Stepwise Replacements in a Nanobody Modelled Against a Hexapod Nuclear Receptor Domain

Target, a nuclear receptor domain-containing protein from Hexapoda (possibly one domain of a longer chain): MDIPCKVCGDRSSGKHYGIYSCDGCSGFFKRSIHRNRVYTCKAQGELKGRCPIDKTHRNQCRACRLTKCFQSAMNKDGEY
Starting binder, a nanobody of 126 residues: QVQLQESGGGLVQAGGSLRLSCAASERKFGNNNYGWFRQGPGKEREFAAAISRSGEDTYYADSVKGRFTISRDNDKNTVYLQMNSLKPDDTAVYYCAATVFFGRLSGRYIIVFAYWGQGTQVTVSS

The two are predicted to dock like this:
Amino acid sequence: MDIPCKVCGDRSSGKHYGIYSCDGCSGFFKRSIHRNRVYTCKAQGELKGRCPIDKTHRNQCRACRLTKCFQSAMNKDGEY
Amino acid sequence: QVQLQESGGGLVQAGGSLRLSCAASERKFGNNNYGWFRQGPGKEREFAAAISRSGEDTYYADSVKGRFTISRDNDKNTVYLQMNSLKPDDTAVYYCAATVFFGRLSGRYIIVFAYWGQGTQVTVSS
């Protein structure tokens, strides 16, 4: 069964941080929550806070990638 | 569709104090988290302070911790930055910002900003 990453739609490598996710998104999430993080989205207009997060675009806006990680319920038993 | 308008900037001598205000004129004020950024001459815009929707969580950059205080007044739809013990290095354009995400996980703050005001100039003279 091919289970897509809930964050970006790439092939998942299993459950990481509570959701099916690829190694790229799980690694990104791990690094992002290791310390206090302030990310900014530099997109303009209607894309503000809504940059596309798929296999080919997931690295273009780390703010939106991290937002989508949280919106997809990725967590380490923490609460928002 | 958040509109943010900063005010309260100006010229102040080193050691002085200044209070910046940010009026949020769109949507319900209590539905968002806010912060302040600053951009000094020849520098990249840097984070200064953030406050959660409820006002219960605040987070500060190390460079301003202990000198700056962020607060909010939901009745006036306004966010404040009280700046004390100002130094020439605090000279910058200060921007009010609004988040698309503010969260706490494993004792860390994770904050994502996407909306900006136009900025207000603060100049600290020696």

Residues are numbered sequentially along each chain as shown. Nuclear receptors use a zinc-stabilized domain of this kind to recognize DNA. Every structure and every effect described here is computed, the effects being judged from scores on modelled interfaces and not from experiment, so whether any of these designs really binds is unknown.

The modelled site on the target has three parts. One is a strand running from Arg37 to Cys41. The second is a largely apolar helical surface that includes Ile33, Ala63, Leu66 and Phe70, with Thr67 beside them. The third is a set of loop residues, Arg35, Asn36, Lys48, Gly49 and Lys76, several of which carry positive charge.

The starting binder meets this site mostly with CDR3, its longest loop. Binder residues Tyr109, Ile111 and Phe113 pair with the target strand through backbone-to-backbone hydrogen bonds, and Ile111 and Phe113 also press their side chains against Val38. Phe101, Leu105 and Ile110 cover Phe70, with Leu105 and Ile110 reaching Ile33 as well. Val112 meets Ala63, Arg108 lies along Arg35, and Tyr115 rests on Lys48. Outside CDR3, Tyr59 in CDR2 touches Asn36 and Val38, while the framework residues Phe37, Phe47 and Trp116 lie against Val38 and Thr40. This is the first working design, the one against which replacements are compared until another takes its place.

Step 1 tests Arg104→Leu in CDR3. The variant is a poorer predicted binder than the working design, which is kept. Arg104 has no steady contact with the target to begin with, and the model finds no dependable placement for the leucine variant. The contacts therefore do not explain the drop; they show only that a residue without a clear partner can still matter to the prediction.

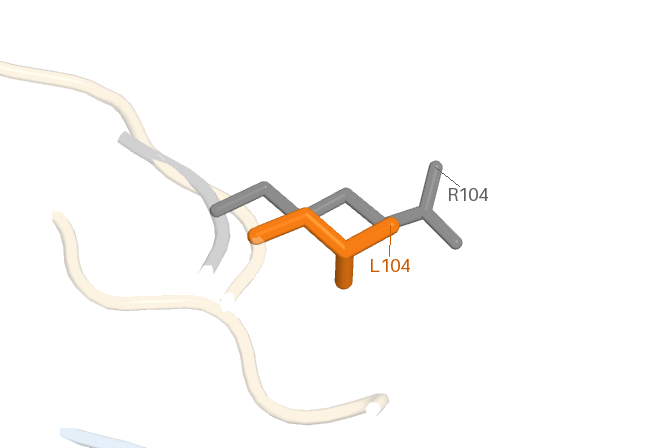
Close-up of Arg104→Leu, with the old side chain in gray, the new one in orange and the target in blue; no target residue is close enough to be drawn. Throughout, dashed lines are the polar contacts of just the one model drawn; some don't hold up in repeat predictions, and the text doesn't count them.

Step 2 combines three CDR3 replacements, Phe101→Leu/Arg108→Lys/Val112→Leu. The calculation disfavors the combination, and the working design stays as it was. Before the change, Phe101 covers Phe70, Arg108 lies along Arg35 and Val112 meets Ala63. Afterwards none of the three has a contact that can be read with confidence. Each replacement keeps the general character of its side chain, apolar for apolar or positive for positive, so the loss cannot be assigned to any one of them.

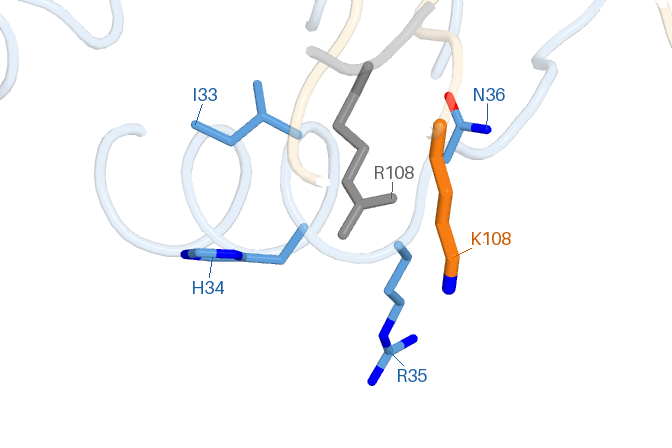
Close-up of Arg108→Lys, with target residues Ile33, His34, Arg35 and Asn36.

Step 3 makes a single replacement, Val100→Ile, near the start of CDR3. The variant is far more likely to bind, by the model, and becomes the working design. Val100 only grazes Gly49 and Thr67 on the target, whereas Ile100 rests firmly against both. Isoleucine is one carbon larger than valine and just as apolar, so the likely reason is that it fills space the shorter side chain leaves open.

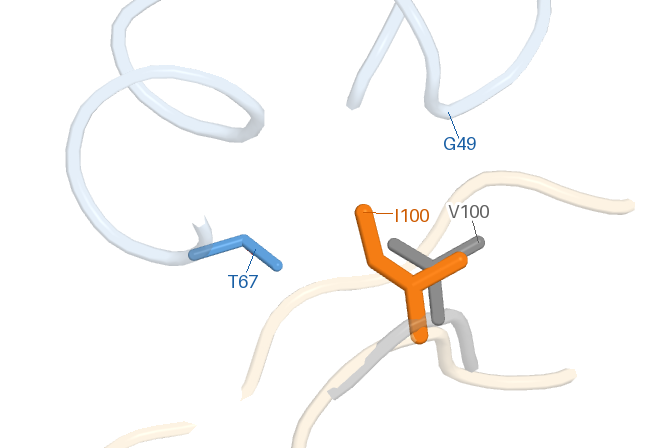
Close-up of Val100→Ile, with target residues Gly49 and Thr67.

Step 4 exchanges one apolar CDR3 residue for another of the same size, Leu105→Ile. The variant ranks higher than the working design and replaces it. Leu105 sits against Phe70; Ile105 keeps that contact and adds one with Lys76. Since the two side chains differ only in where they branch, the gain probably reflects shape, with isoleucine also meeting the carbon chain of the lysine.

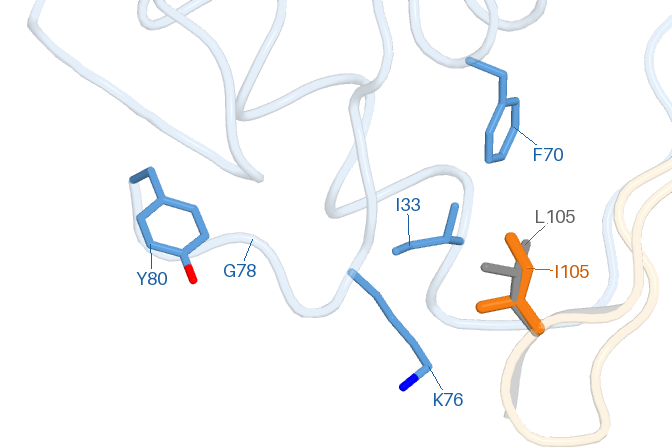
Close-up of Leu105→Ile, with target residues Ile33, Phe70, Lys76, Gly78 and Tyr80.

Step 5 joins Phe101→Leu/Ile105→Leu/Ile111→Leu, the second of which reverses the previous step. By the model, this variant is about as likely to bind as the working design, which is therefore kept. Leu101 still covers Phe70. Leu105 gives up Lys76 but touches Ile33 along with Phe70. Leu111 keeps its backbone pairing with Arg37 and Tyr39 and its place against Val38, though Tyr59 in CDR2 loses its own contact with Val38. Small gains and losses may be cancelling here, but the combination does not show which replacement contributes what.

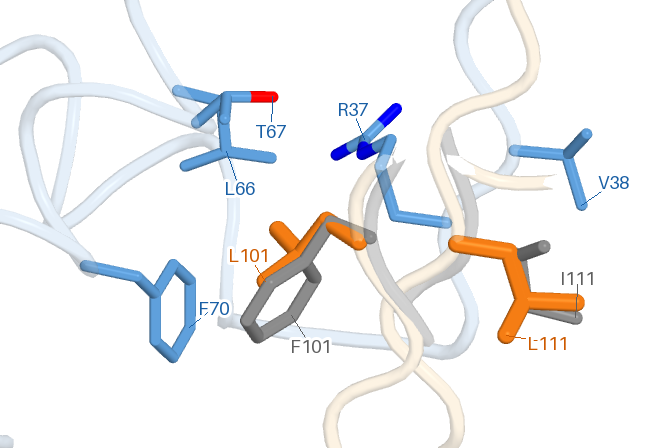
Close-up of Ile111→Leu and Phe101→Leu, with target residues Arg37, Val38, Leu66, Thr67 and Phe70.

Step 6 brings together Gly103→Val/Ser106→Gly/Ile111→Leu. The result is a poorer predicted binder, and the working design does not change. Gly103 has no steady partner, while Val103 reaches Phe70. Ser106 hydrogen-bonds to Lys76 and lies against it, and Gly106, having no side chain, cannot do the same. Leu111 keeps the contacts of Ile111. Elsewhere, Tyr109 gains Asn36, but Tyr59 loses Asn36 and Val38, and Ile100 loses Thr67. The lost serine contact may contribute, yet three replacements at once leave the cause open.

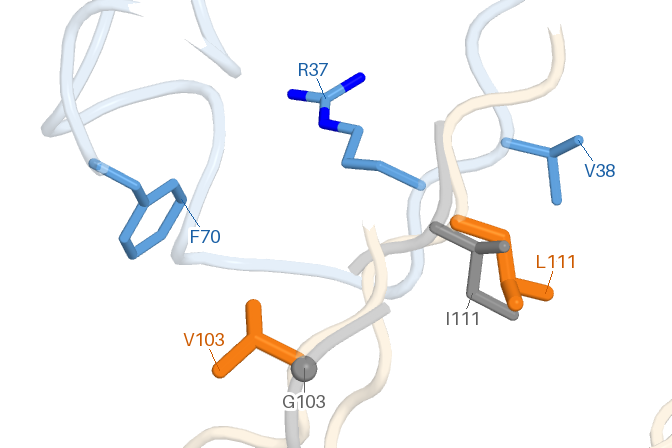
Close-up of Ile111→Leu and Gly103→Val, with target residues Arg37, Val38 and Phe70.

Step 7 tests Gly103→Val alone. It ranks far lower than the working design, which stays in place. Val103 again gains Phe70, and the side effects of the previous step return in full: Tyr109 picks up Asn36, Tyr59 loses both Asn36 and Val38, and Ile100 loses Thr67. These shifts thus follow from the valine by itself. A plausible reading is that the added bulk displaces neighbours whose contacts are worth more than the new one.

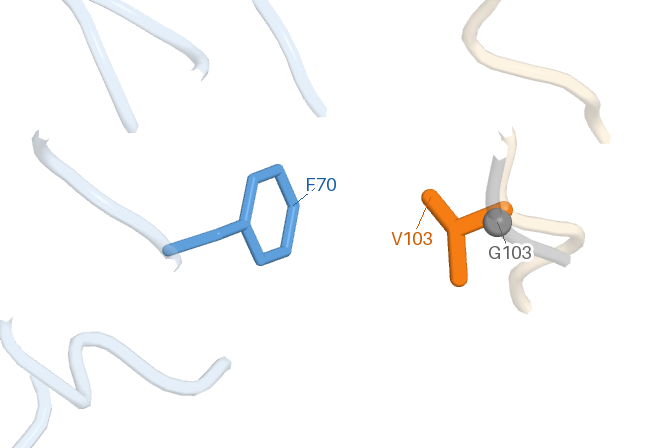
Close-up of Gly103→Val, with target residue Phe70.

Step 8 isolates another member of the earlier combinations, Ile111→Leu. The calculation disfavors it, and the working design is retained. Leu111 itself looks unchanged, since its backbone still pairs with Arg37 and Tyr39 and its side chain still meets Val38. The one recorded loss is at Tyr59, which no longer touches Val38. That lost contact may account for the drop, as leucine and isoleucine are alike in size and polarity.

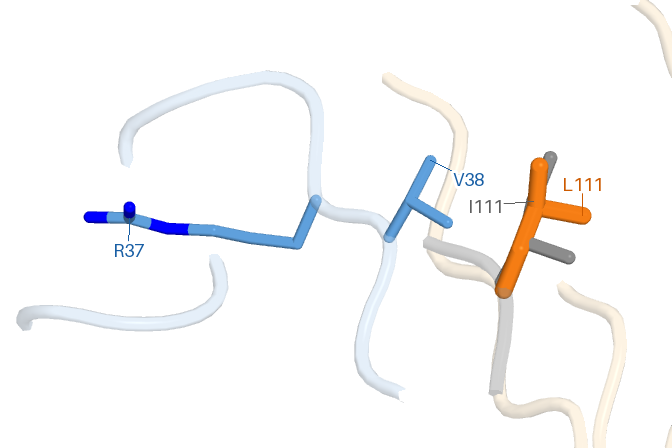
Close-up of Ile111→Leu, with target residues Arg37 and Val38.

Step 9 places a charge late in CDR3 with Ala114→Asp. The variant is far less likely to bind, by the model, and the working design is unchanged. Ala114 lies close to Cys41, Lys48 and Gly49 without pressing on them, and the aspartate variant has no dependable modelled position. Nearby Lys48 might seem a welcome partner for a negative charge, but aspartate is also larger and far more polar than alanine, which probably suits this close spot badly.

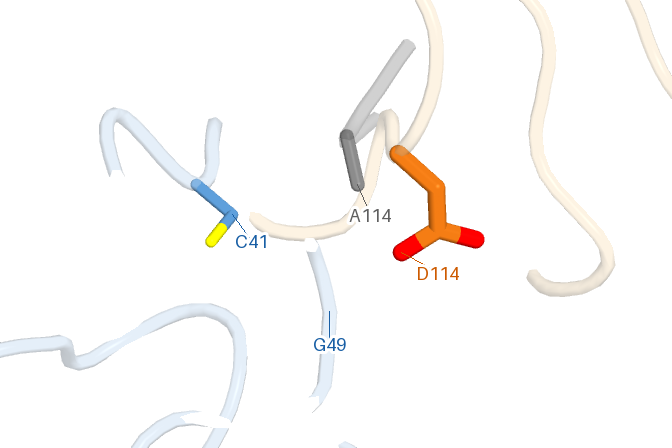
Close-up of Ala114→Asp, laid onto the earlier design's pose, with target residues Cys41 and Gly49.

Step 10 changes a glycine in the middle of CDR3, Gly107→Ser. It is a much poorer predicted binder, so the working design carries on. Gly107 comes near Asn36 but makes little contact, and the model cannot place the serine variant reliably. Serine is small, yet it adds a side chain where there was none, and the loop probably has little room for it.

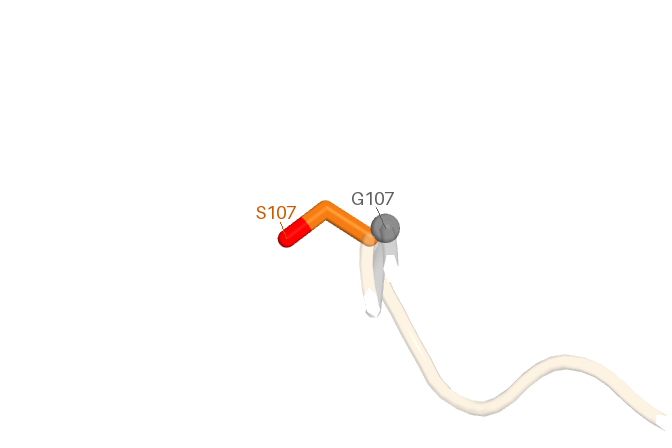
Close-up of Gly107→Ser; no target residue is close enough to be drawn.

Step 11 examines Arg108→Lys by itself. The variant ranks level with the working design, which is kept. The side chain of Arg108 hydrogen-bonds to the backbone of His34 and lies against His34 and Arg35. Lys108 loses that hydrogen bond and rests on Arg35 and Asn36 instead. Both side chains are long and positively charged, which may be why the exchange costs so little. It also makes this replacement an unlikely sole cause of the drop in step 2, although the surrounding design was different then.

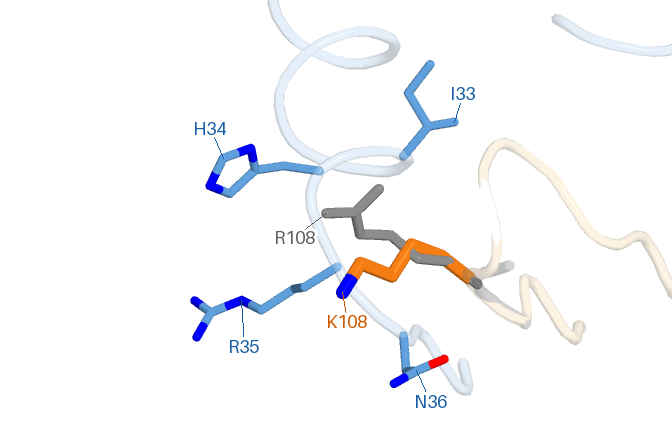
Close-up of Arg108→Lys, with target residues Ile33, His34, Arg35 and Asn36.

Step 12 combines Phe101→Leu/Ile105→Leu/Ile111→Gly. The calculation strongly disfavors this variant, and the working design remains. No contact of the three new residues can be read with confidence. The comparison with step 5 is informative, because that variant differs only in having leucine at position 111 and ranks level with the same working design. Glycine at 111 is therefore what separates the two outcomes, presumably because it offers no apolar side chain to set against Val38.

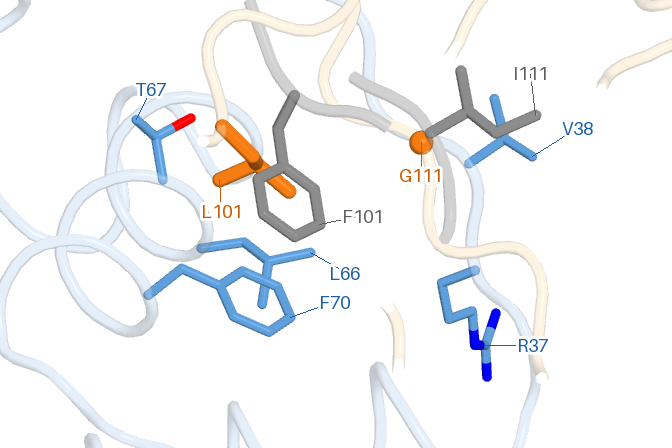
Close-up of Ile111→Gly and Phe101→Leu, with target residues Arg37, Val38, Leu66, Thr67 and Phe70.

Step 13 removes a whole aromatic side chain with Tyr109→Gly. The variant ranks far below the working design, which is unchanged. The recorded hydrogen bonds of Tyr109, to Asn36 and Arg37, come from its backbone, which glycine also has. The contacts alone therefore do not explain the loss. Glycine is much more flexible, however, and may hold this part of the loop less firmly in place for pairing.

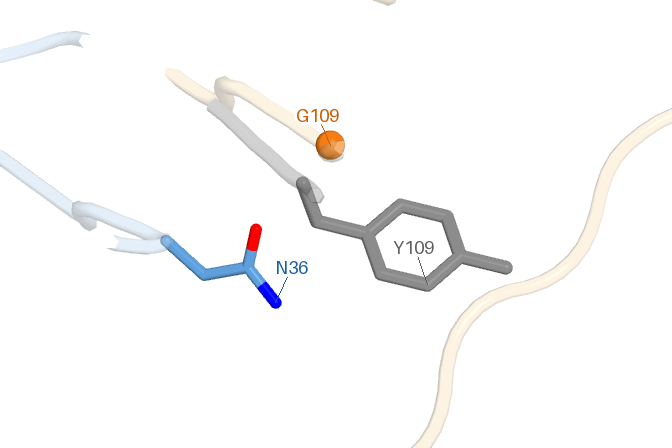
Close-up of Tyr109→Gly, with target residue Asn36.

Step 14 joins Phe101→Leu/Gly103→Val/Ile111→Leu. This combination is a better predicted binder and becomes the working design. Leu101 covers Leu66 as well as Phe70, Val103 gains Phe70, and Leu111 keeps its strand pairing and its contact with Val38. Tyr59 still loses Val38. Val103 and Leu111 are each disfavored when introduced alone, so the benefit depends on the combination. One possible reason is that leucine at 101, smaller than phenylalanine, leaves room for valine at 103 beside Phe70; Phe101→Leu is never tested alone, so this remains a guess.

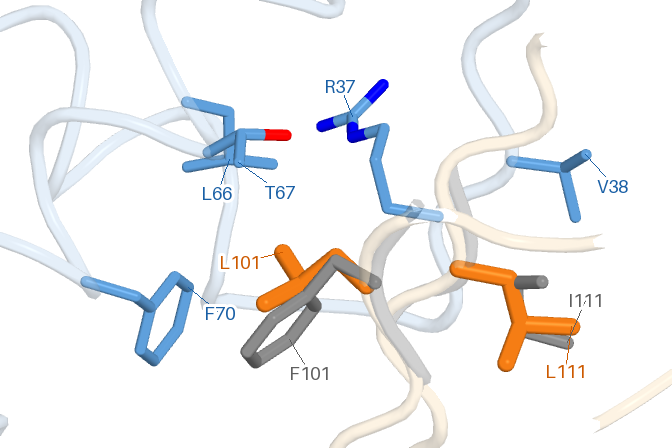
Close-up of Ile111→Leu and Phe101→Leu, with target residues Arg37, Val38, Leu66, Thr67 and Phe70.

Step 15 returns to position 100 with Ile100→Tyr. The variant is less likely to bind, by the model, and the working design holds. On contacts alone this is unexpected, because Tyr100 still rests against Gly49 and Thr67 and its side chain adds a hydrogen bond to the backbone of Gly49. Tyrosine is bulkier and more polar than isoleucine, which may offset the added bond, but the contacts do not show how.

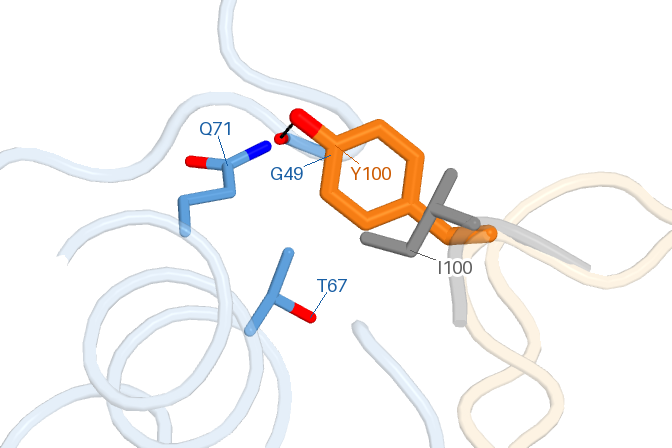
Close-up of Ile100→Tyr, with target residues Gly49, Thr67 and Gln71.

Step 16 enlarges an aromatic residue on the pairing strand, Phe113→Trp. It ranks far lower, and the working design is kept. Phe113 sits against Val38 while its backbone pairs with Tyr39 and Cys41; the tryptophan variant has no trustworthy modelled placement. Both residues are aromatic, so the greater size of tryptophan is the more likely problem.

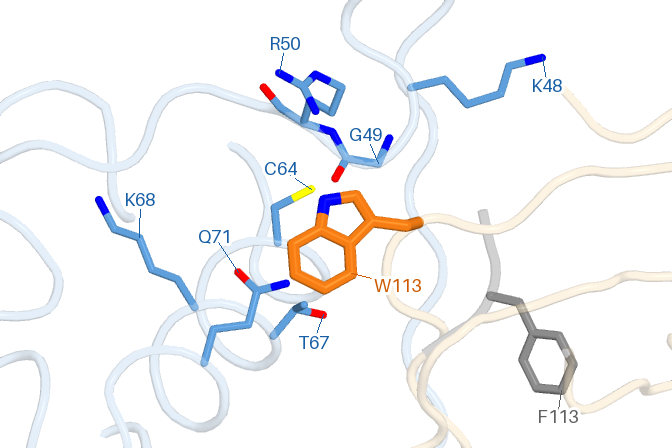
Close-up of Phe113→Trp, laid onto the earlier design's pose, with target residues Lys48, Gly49, Arg50, Cys64, Thr67, Lys68 and Gln71.

The best design overall is therefore the one from step 14. It differs from the starting binder by Val100→Ile/Phe101→Leu/Gly103→Val/Leu105→Ile/Ile111→Leu, and it is a far better predicted binder than that starting point.

Final binder: QVQLQESGGGLVQAGGSLRLSCAASERKFGNNNYGWFRQGPGKEREFAAAISRSGEDTYYADSVKGRFTISRDNDKNTVYLQMNSLKPDDTAVYYCAATILFVRISGRYILVFAYWGQGTQVTVSS

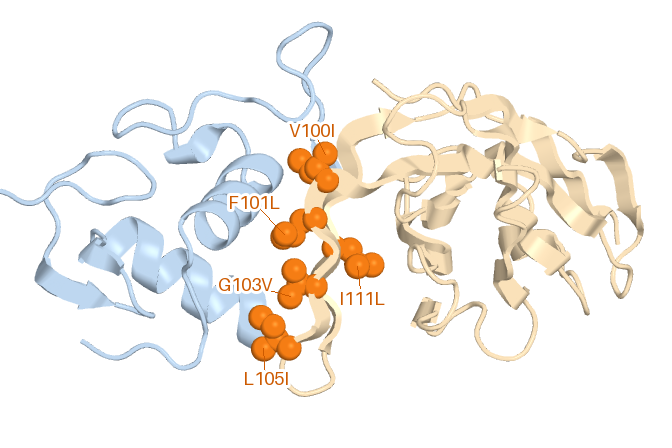
The whole final complex, with the target in pale blue, the binder in pale orange and the side chains that differ from the start as orange spheres.

Taken together, the predictions favor a binder that lays a long CDR3 along the target strand and covers the neighbouring helical surface with compact apolar side chains. Strand pairing runs through binder positions 109, 111 and 113. Tyrosine is favored over glycine at 109, and phenylalanine over tryptophan at 113. Position 111 needs an apolar side chain: isoleucine is preferred when it is changed alone, leucine is accepted in the best combination, and glycine is strongly disfavored.

Around Phe70, isoleucine at 105 is favored over leucine in the one direct comparison. Leucine at 101 and valine at 103 belong to the best design, but their value is shown only together, and valine at 103 is harmful alone in the earlier background. At position 100, facing Gly49 and Thr67, isoleucine is preferred to both the smaller valine and the larger tyrosine. Position 108 suits a long, positively charged side chain, with arginine and lysine ranking alike.

The predictions also advise against a serine in place of Gly107, an aspartate in place of Ala114 and a leucine in place of Arg104, even though none of the original residues makes a strong contact. Positions 106 and 112 are changed only within combinations, so their own preferences remain open. The wider lesson is that a new contact does not guarantee a better prediction: valine at 103 and tyrosine at 100 both gain one and still rank lower when introduced alone.